Case study of a nanobody against a KEOPS complex subunit

The target was a KEOPS complex subunit from unclassified Candidatus Bathyarchaeota, or possibly one domain of it.

Target sequence: MAEARIRLTYEDEATARAVHEAISPDNYQAPEGIDVEAEREGAMLRIRVKTRRLRSLLPTLDDLLACVQAAERALEAVEGRKI

Starting nanobody, numbered sequentially: DVQLVESGGGLVQAGGSLRVSCAASGRSVSDYNNGWFRQAPGKEREFVAAIYMLGDRTYYADSVKGRFTISRDSAKNTVYLQMNSLKPEDTAVYYCAAGLTFVINGPIRDSDFDYWGQGTQVTVSS

Modelled complex:
């Protein structure tokens, strides 16, 4: 069992909340044998990735971080159109 | 489950260079993010440099950028810190660290590392 952690700090809670939702089980499907857990405290997001094999860890982290980046870009586009 | 032993510390004159090494056993250095921290007498331990898994991202404290280089050699299972243009304020015990916490936005902290060596003394004389 291998575990990695990601610590993300944002400028505001709203951004952290939107990213947290984007990587929830409803919006991000982890591969079988991989457990992804995310917790938010204010503007900080902590993600834990557990896998049975170390070789699966790094590709999973790359995929998860790409998902986070996509959510950040989508949030910027939506917020720029608010009235 | 990795043991870390630092070496290569010593006395060096200001402006000089020194390389400290961190030999790992039990597990490969390639299985971890690796870091260097330092602690001067009476001060908090502070971040110096880190190199993340996959071997291509490095991070440095502002105080050492351009002077220090972190690297690793997987064949020798060793992490290095090359220190150039040394200053008296670089005097400290240097600690090697290993862990699996990735910090994306924000400062790297000693709590982001799980395994630590016992340290090697670097003394820079004026």
């Amino acid at each position: 069992m291998a575990e990695a952690r990601i610590r993300l700090t944002y400028e505001d809670e709203a951004t952290a909340r939107a990213v947290h939702e984007a990587i929830s089980p409803d919006n991000y499907q982890a591969p079988e044998g991989i457990d992804v857990e995310a917790e938010r405290e204010g503007a900080m997001l902590r993600i834990r990735v557990k896998t049975r094999r170390l070789r699966s860890l790094l590709p999973t982290l790359d995929d998860l971080l790409a998902c986070v980046q996509a959510a950040e870009r989508a949030l910027e586009a939506v917020e720029g159109r608010k009235i | 489950d990795v043991q870390l032993v630092e070496s290569g510390g010593g006395l060096v004159q200001a402006g000089g260079s020194l390389r400290v090494s961190c030999a790992a056993s039990g597990r490969s250095v390639s299985d971890y993010n690796n870091g260097w921290f330092r602690q001067a007498p009476g001060k908090e331990r502070e971040f110096v440099a880190a190199i993340y898994m996959l071997g291509d991202r490095t991070y440095y404290a502002d105080s050492v950028k351009g002077r220090f280089t972190i690297s690793r050699d997987s064949a020798k299972n060793t992490v290095y810190l090359q220190m150039n243009s040394l200053k008296p304020e670089d005097t400290a015990v240097y600690y090697c660290a290993a862990g699996l916490t990735f910090v994306i936005n924000g400062p790297i902290r000693d709590s982001d590392f799980d395994y630590w060596g016992q340290g090697t003394q670097v003394t820079v004389s004026s």

All structures and binding outcomes here came from prediction, and none was measured experimentally.

The first mutant changed Arg109 to Trp in the binder's CDR3, where the arginine lay near the like-charged target Arg7. The edit was predicted to be neutral. Tryptophan packed against target Arg7 and Met44, but binder Leu100 lost touch with target Leu57. Removing the charge clash was apparently not enough, and the starting design remained the parent sequence, the best so far.

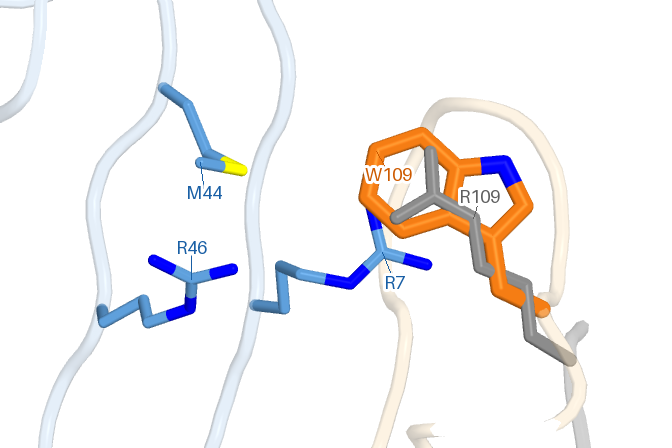
Arg109 to Trp beside target Arg7, Met44 and Arg46, with the old side chain gray, the new one orange and target residues blue. Here and below, any dashes link polar atoms that lie close in one sampled model; the text counts only contacts that most of the models share.

Binder Asn105, a CDR3 residue resting against target Thr9, was changed to Gly. Predicted binding was unchanged, and the edit was left out. Glycine hydrogen-bonded to Thr9 through its backbone, which may have offset the missing side chain.

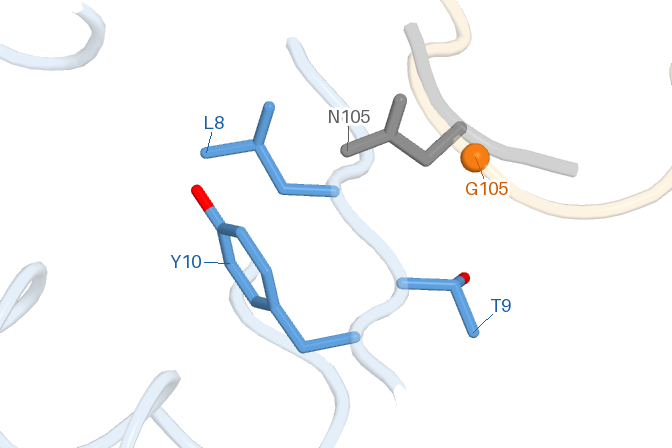
Asn105 to Gly near target Leu8, Thr9 and Tyr10.

Ile104 to Trp altered a CDR3 residue that touched target Leu8 and paired its backbone with target Arg7. This mutant was predicted to bind more tightly and became the parent sequence. Tryptophan kept those contacts and reached target Ile6, Leu65 and Val68, while binder Asn105 settled against target Leu8. The large ring probably covered more of the hydrophobic surface between strand and helix.

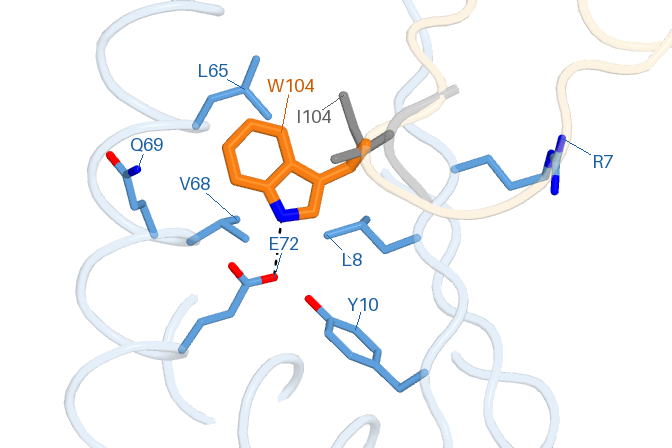
Ile104 to Trp with target Arg7, Leu8, Leu65 and Val68.

Binder Asn105, now touching target Leu8 and hydrogen-bonded to the backbone of target Thr9, was changed to Ser. The calculation disfavored the edit, and it was dropped. Serine bonded to Thr9 but missed Leu8. That loss may explain why shortening mattered here but not with glycine, which was tested before the Leu8 contact arose.

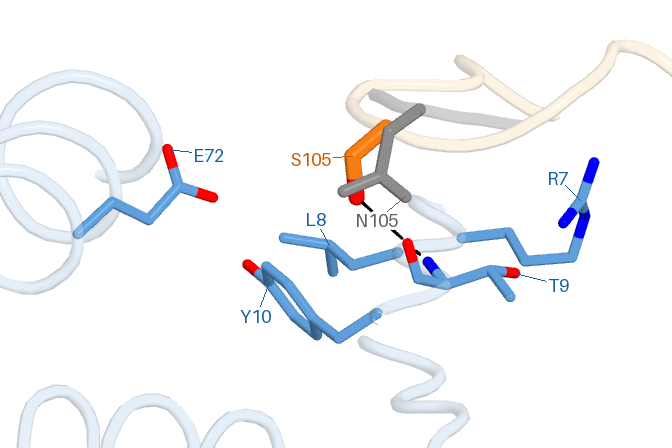
Asn105 to Ser near target Leu8, Thr9 and Tyr10.

One mutant combined Arg27 to Phe in CDR1 with Asp114 to Glu in CDR3. The arginine only grazed target Leu54, and the aspartate formed a salt bridge with target Arg5. The pair was predicted to be neutral and was not kept. Phenylalanine found no stable contact, glutamate preserved the bridge, and binder Met53 left target Leu58. Either acid seemed able to reach Arg5.

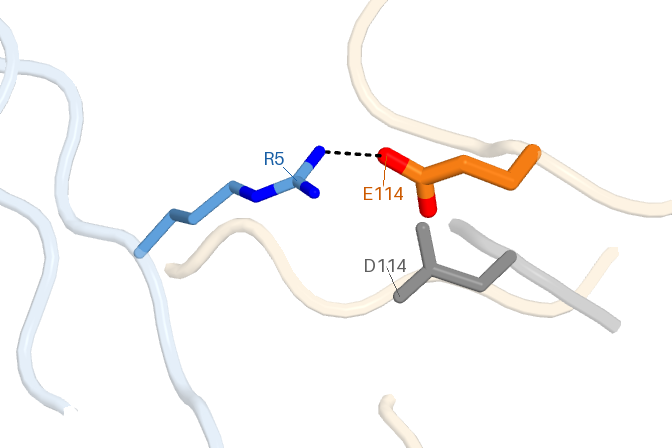
Asp114 to Glu beside target Arg5.

Leu100 to Trp and Val103 to Tyr came together in CDR3. The leucine paired its backbone with target Arg5, and the valine leaned on target Arg7. Predicted binding was far weaker, and both edits were discarded. The mutant could not be placed reliably on the target. Added bulk may have disturbed the backbone pairing, though neither edit could be blamed individually.

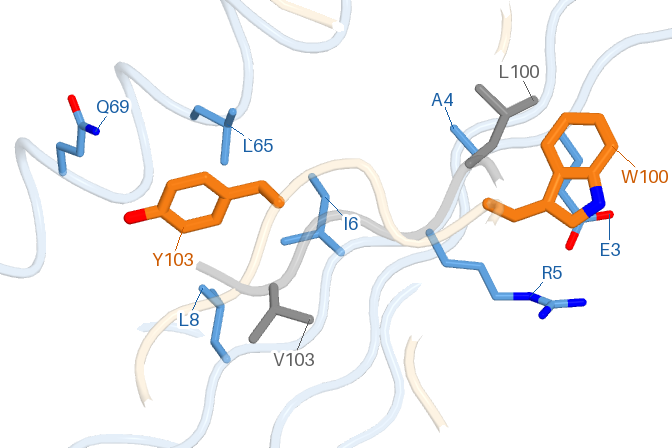
Leu100 to Trp and Val103 to Tyr, with target residues including Glu3, Ala4, Arg5 and Ile6.

Binder Arg109, still near the positive charge of target Arg7, was changed to Tyr. The calculation showed no preference, so the parent sequence stood. Tyrosine packed against Arg7, but as with tryptophan, an aromatic ring brought no evident benefit.

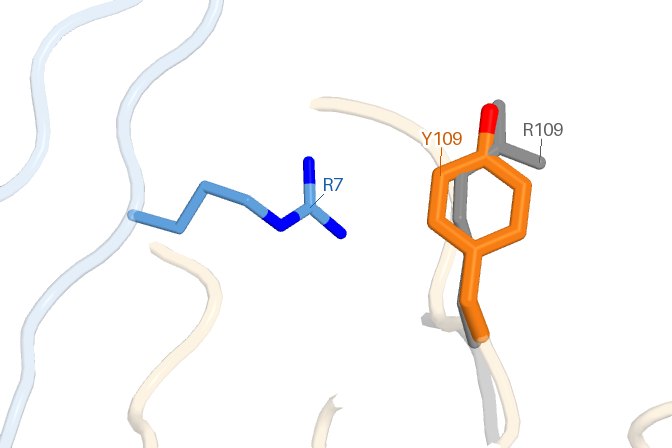
Arg109 to Tyr beside target Arg7.

Val103 to Gly removed a binder side chain that lay against target Arg7. The edit was predicted to be strongly deleterious and was rejected. No dependable binding arrangement emerged. Valine favors extended backbones, so flexible glycine probably sacrificed both packing and the loop's strand-like shape.

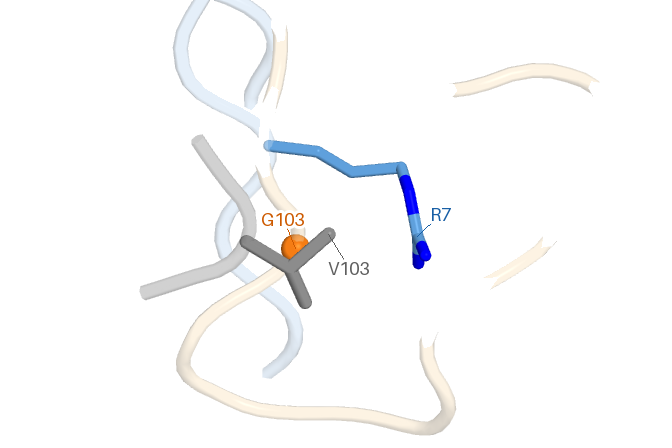
Val103 to Gly, overlaid on the parent sequence's pose, beside target Arg7.

Trp104 to Glu replaced the binder ring that contacted target Ile6, Leu8, Leu65 and Val68. This mutant was predicted to bind more weakly, and tryptophan stayed. Glutamate retained Leu8, Leu65 and the backbone pairing with target Arg7, but lost Ile6 and Val68. Binder Asn105 also lost its hydrogen bond to target Thr9. A smaller, charged side chain presumably suited this nonpolar surface poorly.

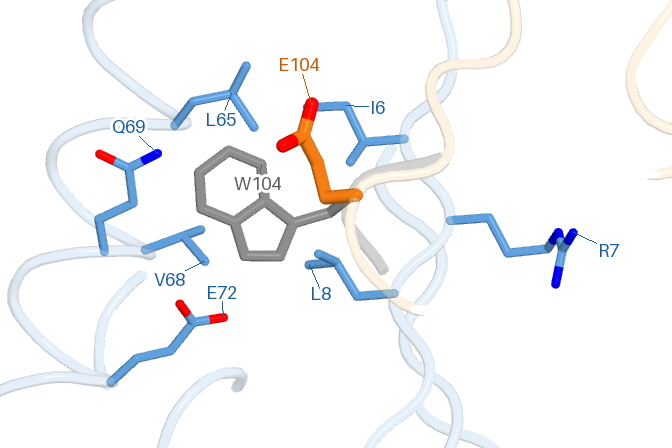
Trp104 to Glu with target Ile6, Leu8, Leu65 and Val68.

Binder Leu100, whose steady contact was its backbone pairing with target Arg5, was changed to Ile. The calculation favored this mutant, making it the parent sequence. Isoleucine kept the pairing and packed against target Glu3 and Arg5, although binder Met53 left target Leu58. Branching close to the backbone likely suited the extended conformation.

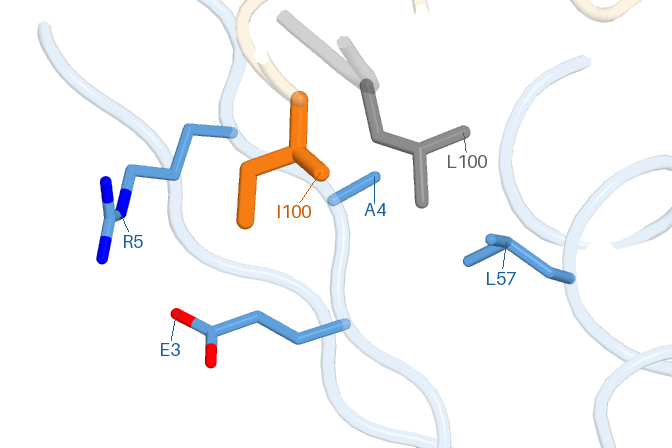
Leu100 to Ile near target Glu3, Ala4 and Arg5.

Asp112 to Ser removed the CDR3 carboxylate that formed a salt bridge with target Arg7. Predicted binding was much weaker, so aspartate was retained. The mutant's position on the target became uncertain, suggesting that a neutral hydroxyl could not replace the charge.

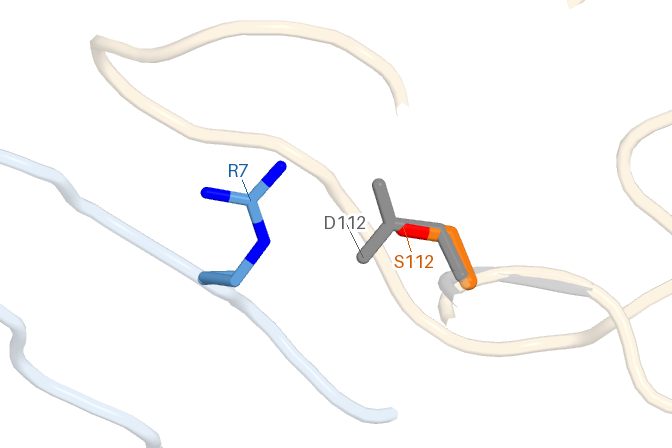
Asp112 to Ser, overlaid on the parent sequence's pose, beside target Arg7.

Phe102 to Gln altered a CDR3 residue that packed against target Ala4 and Leu61 and paired its backbone with target Arg5 and Arg7. The edit was predicted to be deleterious and was set aside. The pairing survived, but the packing vanished, as did the contacts from binder Arg109 to target Arg7 and binder Asp114 to target Arg5. A polar amide was probably a poor substitute on this hydrophobic patch.

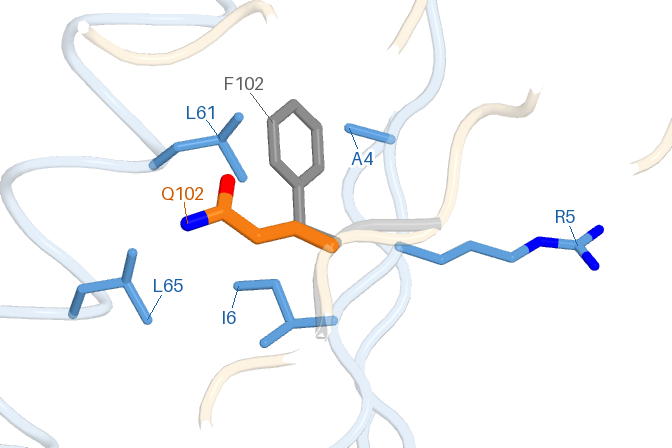
Phe102 to Gln with target Ala4, Arg5, Ile6 and Leu61.

Another mutant joined Arg57 to Ser in CDR2 with Arg109 to Leu in CDR3. Binder Arg57 had no lasting target contact, while binder Arg109 pressed against target Arg7. Predicted binding was stronger, and both edits entered the parent sequence. Serine stayed clear of the target, and leucine packed against Arg7 without repulsion. Binder Leu54 reached target Leu57, and binder Asn105 traded packing on target Thr9 for backbone pairing. Since the aromatic replacements had also removed the clash without benefit, leucine's shape or the CDR2 edit may have mattered, but neither was tested alone.

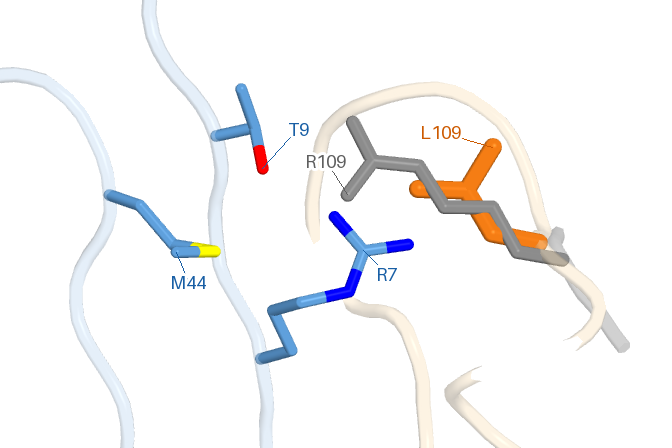
Arg109 to Leu near target Arg7, Thr9 and Met44.

Binder Ile100, packed against target Glu3 and Arg5, was changed to Lys. The mutant was disfavored by the calculation and not pursued. Only the backbone pairing with Arg5 remained, and no salt bridge to Glu3 appeared. Like leucine, lysine lacks a branch near the backbone, which may explain the lost packing.

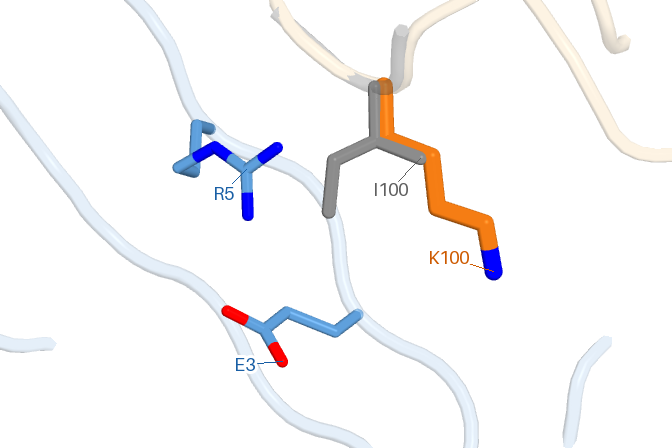
Ile100 to Lys beside target Glu3 and Arg5.

Asn105 to Lys lengthened a binder residue that touched target Leu8 and Tyr10 and hydrogen-bonded to target Thr9. The edit was predicted to be beneficial and joined the parent sequence. Lysine packed along all three, kept the backbone pairing with Thr9 and hydrogen-bonded to the backbone of target Ile83. Its reach apparently outweighed the loss of the salt bridge between binder Asp114 and target Arg5.

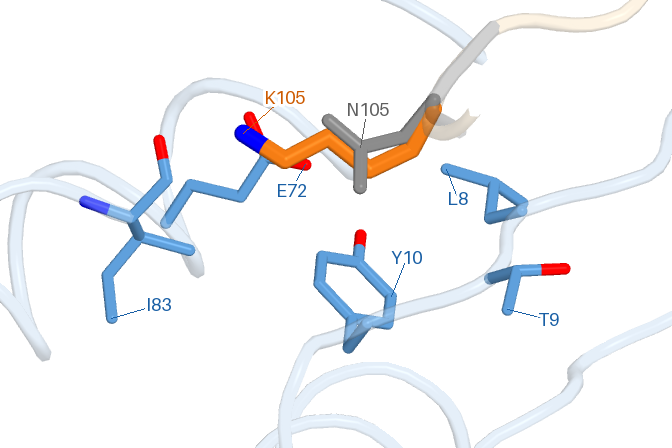
Asn105 to Lys with target Leu8, Thr9, Tyr10 and Ile83.

Binder Asp112, still bridged to target Arg7, was changed to Ile. This mutant was predicted to bind far more weakly and was rejected. Isoleucine packed against Arg7 but, like serine, offered no countercharge, the likely cause in both cases.

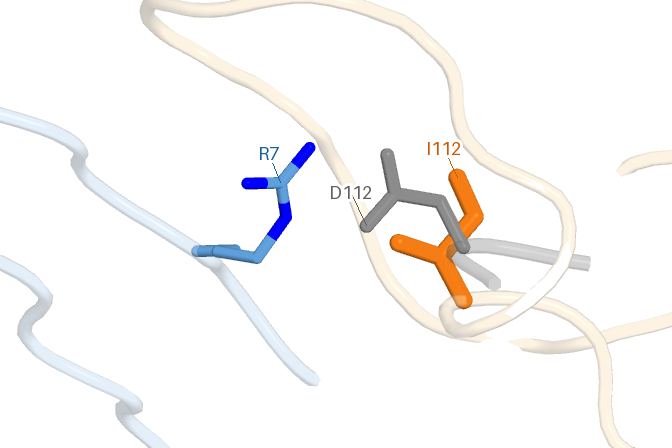
Asp112 to Ile beside target Arg7.

The best design carried Arg57 to Ser, Leu100 to Ile, Ile104 to Trp, Asn105 to Lys and Arg109 to Leu. It had a confidently modelled interface and was predicted to bind far more tightly than the starting nanobody.

Final sequence: DVQLVESGGGLVQAGGSLRVSCAASGRSVSDYNNGWFRQAPGKEREFVAAIYMLGDSTYYADSVKGRFTISRDSAKNTVYLQMNSLKPEDTAVYYCAAGITFVWKGPILDSDFDYWGQGTQVTVSS

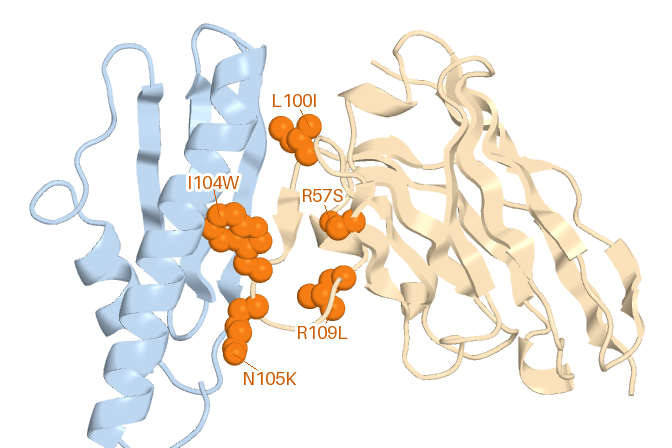
The final complex, with the target pale blue, the binder pale orange and side chains differing from the start shown as orange spheres.

For this target, the predictions favored a CDR3 that paired its backbone with the strand at target Arg5, Arg7 and Thr9. Along that loop, they preferred branched Ile100 and Val103 against the target arginines, aromatic Phe102 and Trp104 on the hydrophobic surface between strand and helix, and a long Lys105 reaching target Ile83. Binder Asp112 supplied the key countercharge to target Arg7, whereas the bridge from binder Asp114 appeared dispensable. Binder Leu109 and Ser57 were favored as a pair. The calculations argued against polar replacements at binder positions 102 and 104, lysine at 100, glycine at 103, serine at 105, large rings at 100 and 103 together, and loss of the negative charge at 112.